A phenylalanine on a helix near the C-terminus of Csm2, a CRISPR system Cms protein from Enterococcus italicus, lay at the centre of the site, ringed by the side chains of a designed nanobody.

Target sequence: MELAKTKTGEMIDLNFARKVVEENKRVKDNRGRQEIVLFNGLTTSKLRNLLELINHVYTKVYNSDDTTLSEDVRDELEYLKVKFAYESGREPAVRTFIEKTYVDKLVDVVLKKNTKKIFLDYCKYFEALVAYAKFYRMGD

Starting nanobody: EVQLVESGGGLVQPGRSLTLSCAASGFLLKDALMGWYRQAPGKQRELVAAIRGSVLTYADSVKGRFTISRDNAKNSIYLQMNSLRPEDTALYYCAATVPHTQGTYWGQGTQVTVSS

Predicted starting complex, target first:
């Protein structure tokens, strides 16, 4: 997986997906019960909504025989960036998630490289983020 | 139907070792996130260890003592617990998030008791 590097030069890969979720996990005491808070309050419902935006494009690309991205797919990826910007403006938790995980900036990497492979790697990265977020909250 | 079945719990003396197993059915482990939670009496469940692909997670309290591993052929994960301490006494649960749906599943738990 060769997506990109962070501002500090760290590779954005599946280990980074584990690390960034773990680093943005906080335990909050709620009337004697410990509660896991991710990304300053990102809900499982909101995380699923973000994943669904990507899954729409995923199906088109996965079923394609092409090794590059179609104009239709590229247009949908540009729109995905608009949706990320919109959600970041509405909810601080979504903004934190996007800023910490680079999921918006990685769309630019996908558009620049313009390959089916890099897009599928991006989807694998996003799926890993969802998996860790859900797994770390199983204790609640 | 997804099932997780733990085994290997028991009573052991401090400083000894124990190996827990979790056999999974209804999904392939290859891309699943699986691991172990534990719950001591009067406490909430806490993460112990997890594995997804080649990426491992350990709680700070067990680093260097516990090792998680996966055997894809047996569709199972393991927790090797060395240098056991009384504070490791808990009910140990196998846990999974399965690929694509990210559905979450628990086993029934296996008791580990570390006592003199």
């Amino acid at each position: 997986m060769e997506l990109a590097k962070t501002k500090t030069g760290e590779m954005i890969d599946l280990n980074f997906a584990r690390k960034v979720v773990e680093e943005n996990k906080r335990v909050k005491d709620n009337r004697g019960r410990q509660e896991i808070v991710l990304f300053n309050g990102l809900t499982t419902s909101k995380l699923r909504n973000l994943l669904e935006l990507i899954n729409h494009v995923y199906t088109k690309v996965y079923n394609s025989d092409d090794t590059t991205l179609s104009e239709d797919v590229r247009d949908e990826l540009e729109y995905l960036k608009v949706k990320f910007a919109y959600e970041s403006g509405r909810e601080p938790a979504v903004r934190t998630f996007i800023e910490k995980t680079y999921v918006d900036k990685l769309v630019d990497v996908v558009l620049k490289k313009n390959t089916k492979k890099i897009f599928l790697d991006y989807c694998k990265y996003f799926e890993a983020l969802v998996a860790y977020a859900k797994f770390y909250r199983m204790g609640d | 139907e997804v099932q997780l079945v733990e085994s290997g719990g028991g009573l052991v003396q401090p400083g000894r070792s124990l190996t827990l197993s979790c056999a999974a059915s209804g999904f392939l482990l290859k891309d699943a996130l699986m691991g172990w939670y534990r719950q001591a009496p009067g406490k909430q469940r806490e993460l112990v260890a997890a594995i997804r692909g080649s990426v491992l997670t350990y709680a700070d309290s067990v680093k260097g003592r516990f090792t998680i591993s996966r055997d894809n052929a047996k569709n199972s994960i393991y927790l090797q617990m060395n240098s056991l301490r009384p504070e490791d006494t808990a009910l140990y649960y196998c846990a999974a998030t399965v690929p694509h749906t990210q559905g979450t599943y628990w086993g029934q738990g296996t008791q580990v008791t570390v006592s003199s």

All structures and binding outcomes described here were predicted by a model, and none was measured. Numbering runs sequentially along each chain and follows no antibody scheme.

That phenylalanine, target F135, was surrounded by binder L33 in CDR1, A50 in CDR2, A95 and T97 in CDR3, and framework Y37 and L47. CDR3 also reached the target's E127, K134 and M138. Each mutant was built on and compared with the template, meaning the best design so far. Edits always refer to the binder.

The first mutant was M34→S/T97→V/H100→R. M34 in CDR1 had grazed target F135, T97 had rested on target K134 and F135, and the backbone of H100 in CDR3 had hydrogen-bonded to target E127. This was a slightly better predicted binder and became the template. V97 added target A131, while R100 kept the backbone bond, formed a salt bridge with E127 and leaned on target Y58. Valine replaces threonine's hydroxyl with a methyl, which plausibly suited the nonpolar surroundings, but no edit could be credited alone.

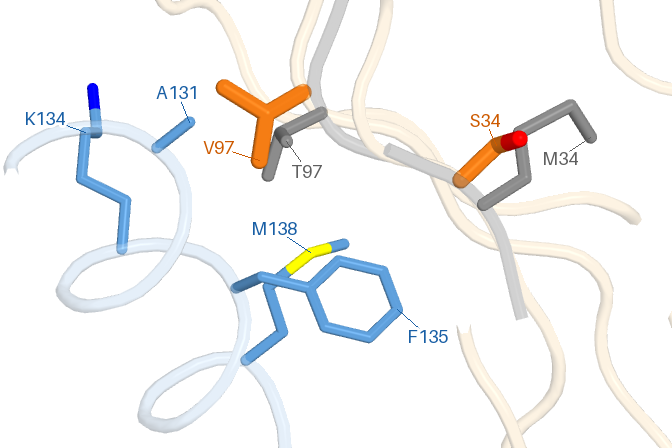
T97→V and M34→S beside target A131, K134, F135 and M138, with old side chains gray, new ones orange and target residues blue. Each close-up shows one of several predicted models, with close polar atoms joined by dashes; the text follows the consensus of the predictions, so the two can differ.

In L56→E/R100→L/Q102→D, CDR2's L56 had only skimmed target R18, R100 had held target Y58 and E127, and CDR3's Q102 had lain against target L51, V130 and K134. The result was a poorer predicted binder and was set aside. L100 touched target L51, Y58 and E127 but made no polar bonds, and D102 traded its packing for a salt bridge with target R48. A short, charged side chain may have been ill suited to the partly nonpolar spot that glutamine had occupied.

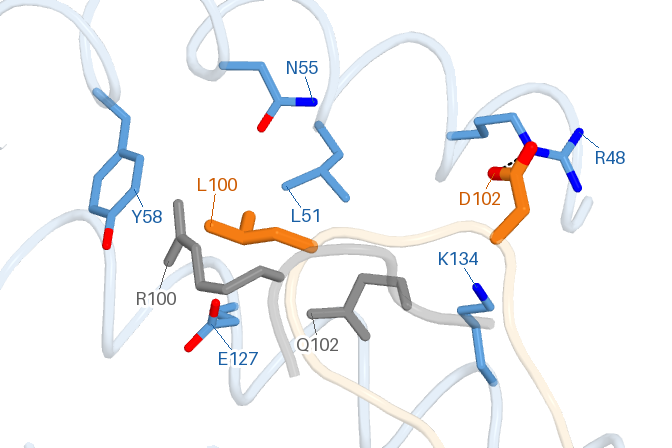
Q102→D and R100→L near target R48, L51, Y58 and E127, with the old binder laid onto the new pose.

L33→M changed a leucine nestled against target A131, Y132 and F135. It gave a slightly poorer predicted binder, so leucine stayed. Methionine kept those neighbours and added target Y136, but binder Y37 lost its hydrogen bond to the Y136 backbone. The longer, more flexible chain may have nudged the interface out of register.

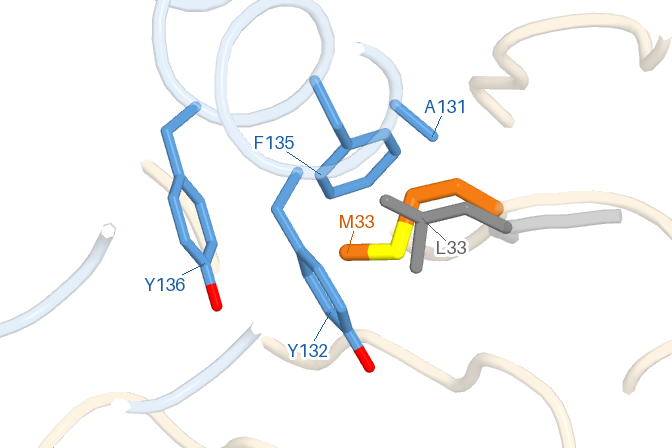
L33→M among target A131, Y132, F135 and Y136.

L33→F/A96→I/T104→F altered the same leucine and two CDR3 residues: A96, at the fringe of target F135 and M138, and T104, which sat on target K134 and M138. This mutant was a far poorer predicted binder and was dropped. It could not be placed reliably on the target, leaving no contacts to interpret. All three side chains had grown, so crowding was a reasonable guess.

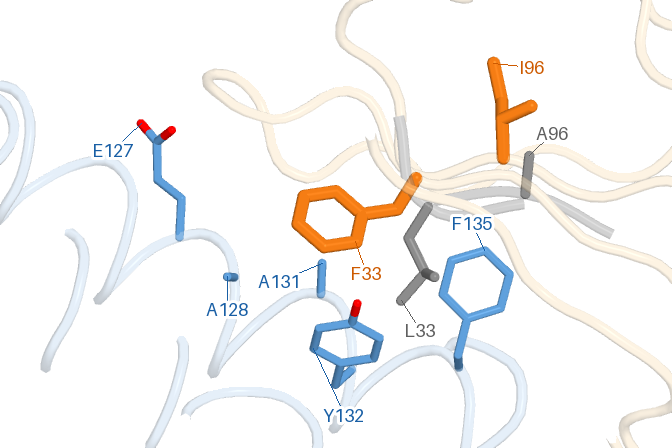
L33→F and A96→I, shown with target A131, Y132 and F135.

Q102→N shortened the glutamine lying on target L51, V130 and K134. Predicted binding was essentially unchanged, and the template stood. Asparagine no longer reached L51 but kept the other two, along with its backbone hydrogen bond to K134. Binder R100 also lost its salt bridge, suggesting that neither this nor the L51 contact was essential.

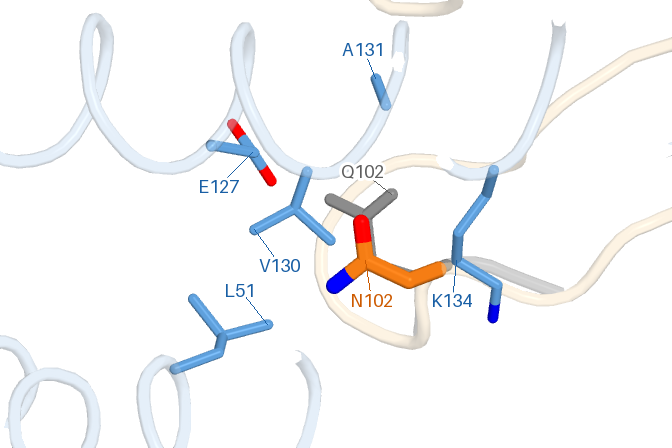
Q102→N next to target L51, V130 and K134.

Next came A95→L/Q102→H/T104→Y. A95 had been tucked against target F135 and M138, Q102 against L51, V130 and K134, and T104 against K134 and M138. A far poorer predicted binder resulted, and it was not kept. No dependable bound arrangement emerged, though one could suspect that CDR3 lay too close to the target helix to take the added bulk.

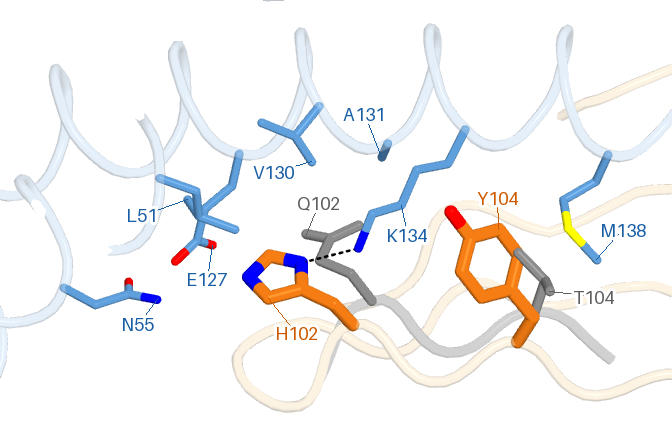
Q102→H and T104→Y, shown with target L51, V130, K134 and M138.

V55→F replaced a CDR2 valine that touched target L14, N15 and R18. The mutant was neither a better nor a poorer predicted binder, and valine remained. The ring kept L14 and N15 but lost R18, while binder T57 gained hydrogen bonds to target E22 and Y136 and CDR3 shed some contacts. This edge of the site apparently had room for a ring without rewarding it.

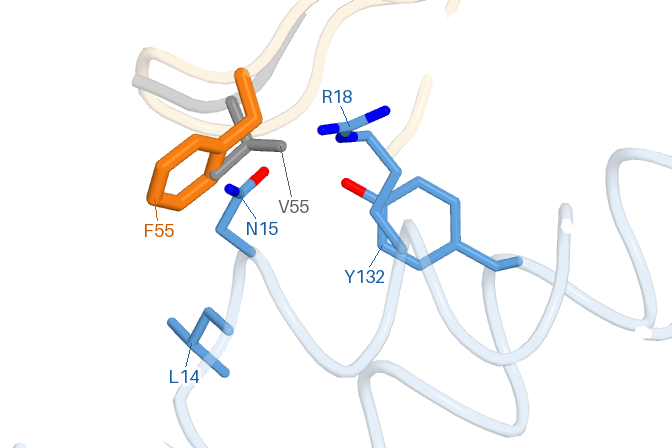
V55→F beside target L14, N15 and R18.

T57→E/A95→F/Q102→M involved a CDR2 threonine loosely adjoining target R18, E22, Y132 and Y136, the alanine on target F135 and M138, and the glutamine on target L51, V130 and K134. It proved a far poorer predicted binder and was discarded. E57 gained a salt bridge with R18, and M102 found nonpolar partners, but binder Y37 lost its packing on F135 and its hydrogen bonds to the F135 and Y136 backbone. The ring at 95 may have displaced Y37, a central loss that new peripheral contacts seemingly could not repay.

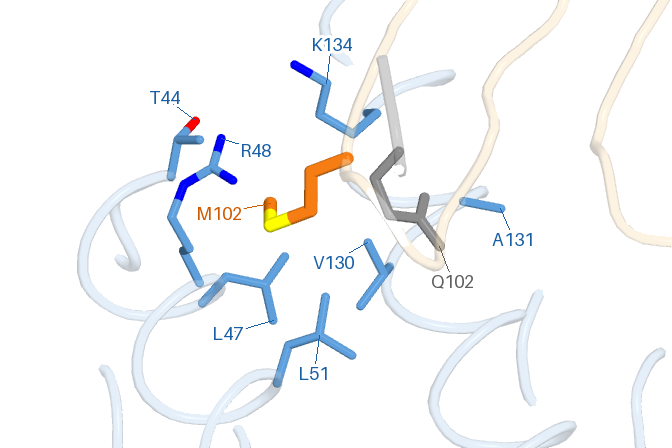
Q102→M among target L47, R48, L51 and V130.

In L33→F/L56→Q/P99→N, the leucine on target A131, Y132 and F135 changed along with two marginal residues, L56 near target R18 and CDR3's P99 near target E127. The mutant was a far poorer predicted binder, leaving the template as it was. F33 retained leucine's partners, yet binder V55 came away from target L14, N15 and R18. Both mutants containing F33 had fared badly, hinting that the ring was too large, although neither tested it alone.

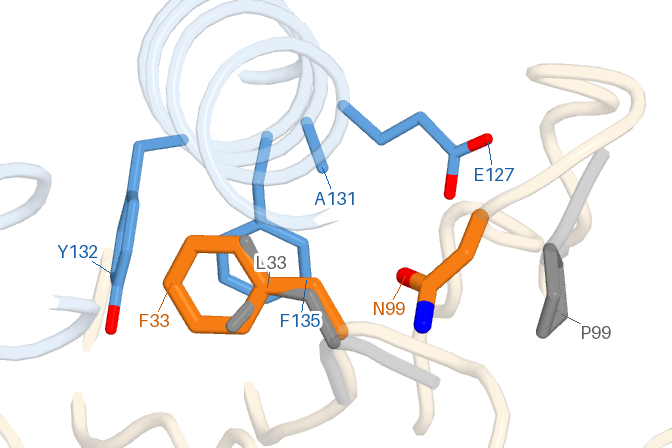
L33→F and P99→N near target E127, A131, Y132 and F135.

T104→G removed the side chain resting on target K134 and M138. That made a slightly poorer predicted binder, which was not adopted. Glycine hardly reached either residue, and binder Y37 and A95 also lost hold of M138. Threonine probably helped keep that methionine enclosed.

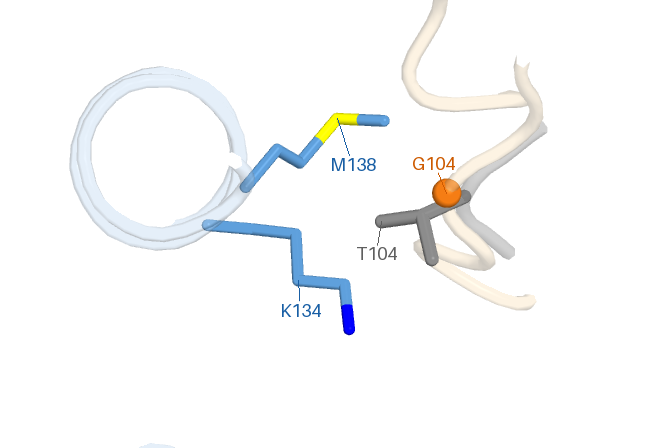
T104→G beside target K134 and M138.

V97→I/T104→G paired the same removal with an edit to the valine on target A131, K134 and F135. This time the predicted binder was on a par with the template, which was retained. I97 kept valine's partners and extended to target M138. Set against T104→G alone, this suggested that isoleucine's extra carbon made up for the missing packing.

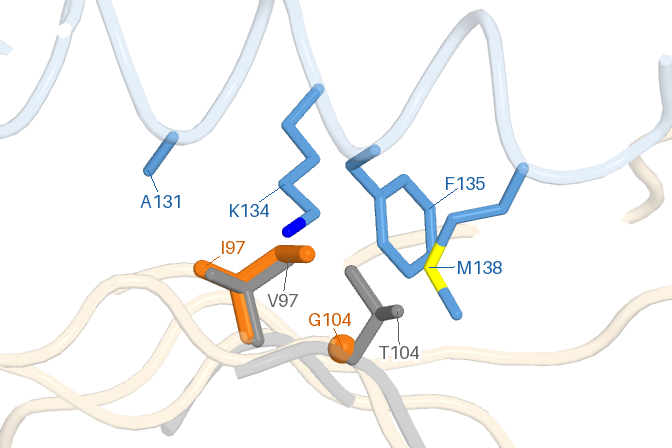
V97→I and T104→G with target A131, K134, F135 and M138.

G103→D put an acid in place of a CDR3 glycine that just brushed target K134. It made no appreciable difference to predicted binding and was not carried forward. Aspartate remained at the margin of the lysine and formed no salt bridge. Opposite charges need suitable geometry to pair, and this position presumably lacked it.

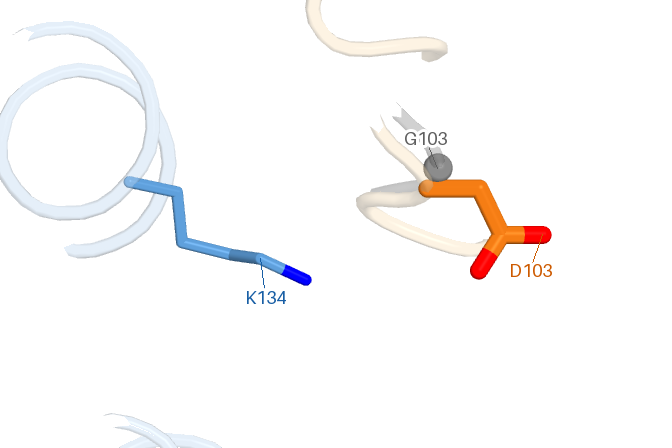
G103→D near target K134.

R52→L/G53→D changed adjacent CDR2 residues, of which R52 had lain on target A128 and Y132 and G53 had lacked a consistent partner. The pair yielded a better predicted binder, which became the template. L52 preserved arginine's contacts, and D53 met target L14. Leucine may have covered this nonpolar patch without the cost of burying a charge, and a more negative loop may have suited nearby target K124. The two contributions could not be separated.

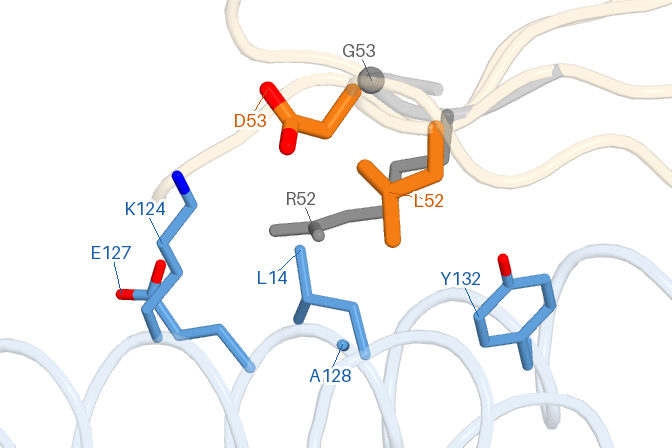
R52→L and G53→D among target L14, K124, A128 and Y132.

P99→L replaced a proline that had no lasting target contact in this template. The mutant was a better predicted binder and was kept. L99 settled against target K124 and E127, while binder D53 formed a salt bridge with K124 and binder L52 reached target L14. Leucine probably exploited the hydrocarbon stems of the two charged residues, and removing proline may also have let the loop adjust.

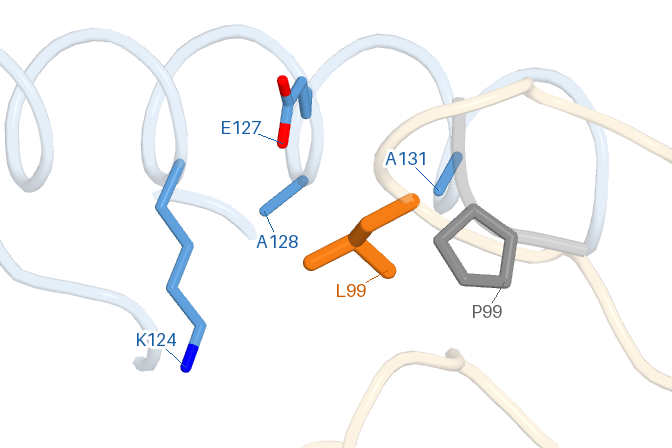
P99→L beside target K124, E127, A128 and A131.

The best design overall thus carried M34→S/R52→L/G53→D/T97→V/P99→L/H100→R. It was a far better predicted binder than the start, with a confidently modelled interface.

Final nanobody: EVQLVESGGGLVQPGRSLTLSCAASGFLLKDALSGWYRQAPGKQRELVAAILDSVLTYADSVKGRFTISRDNAKNSIYLQMNSLRPEDTALYYCAAVVLRTQGTYWGQGTQVTVSS

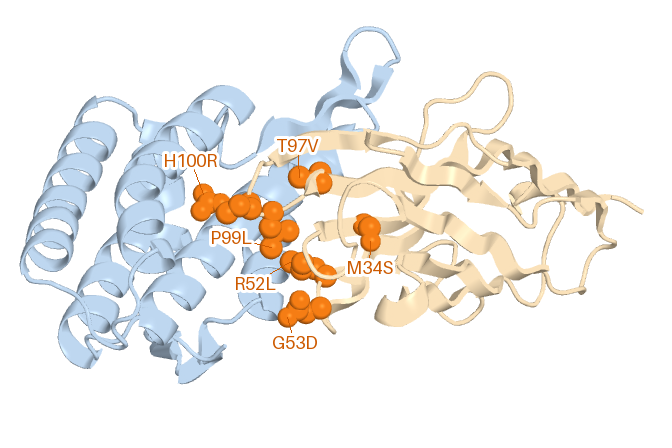
The whole final complex, with the target pale blue, the binder pale orange and side chains that differ from the start as orange spheres.

For this target, the predictions favored a close, mostly nonpolar fit around F135 and M138. On the binder, that meant leucine at 33 and 47, small alanines at 50 and 95, valine at 97, threonine at 104 and tryptophan at 106, with Y37 hydrogen-bonding to the target backbone. Around this core they favored leucine at 52 on target L14 and Y132, aspartate at 53 facing target K124, leucine at 99 along target K124 and E127, arginine at 100 by target Y58 and E127, and a neutral amide at 102 near target V130. The edits tried at binder 55 and 103 were tolerated but brought no gain. The predictions mildly disfavored stripping the side chain from binder 104 without compensation, and strongly disfavored combinations that put larger side chains at 33, 95 or 104, even when new contacts formed elsewhere.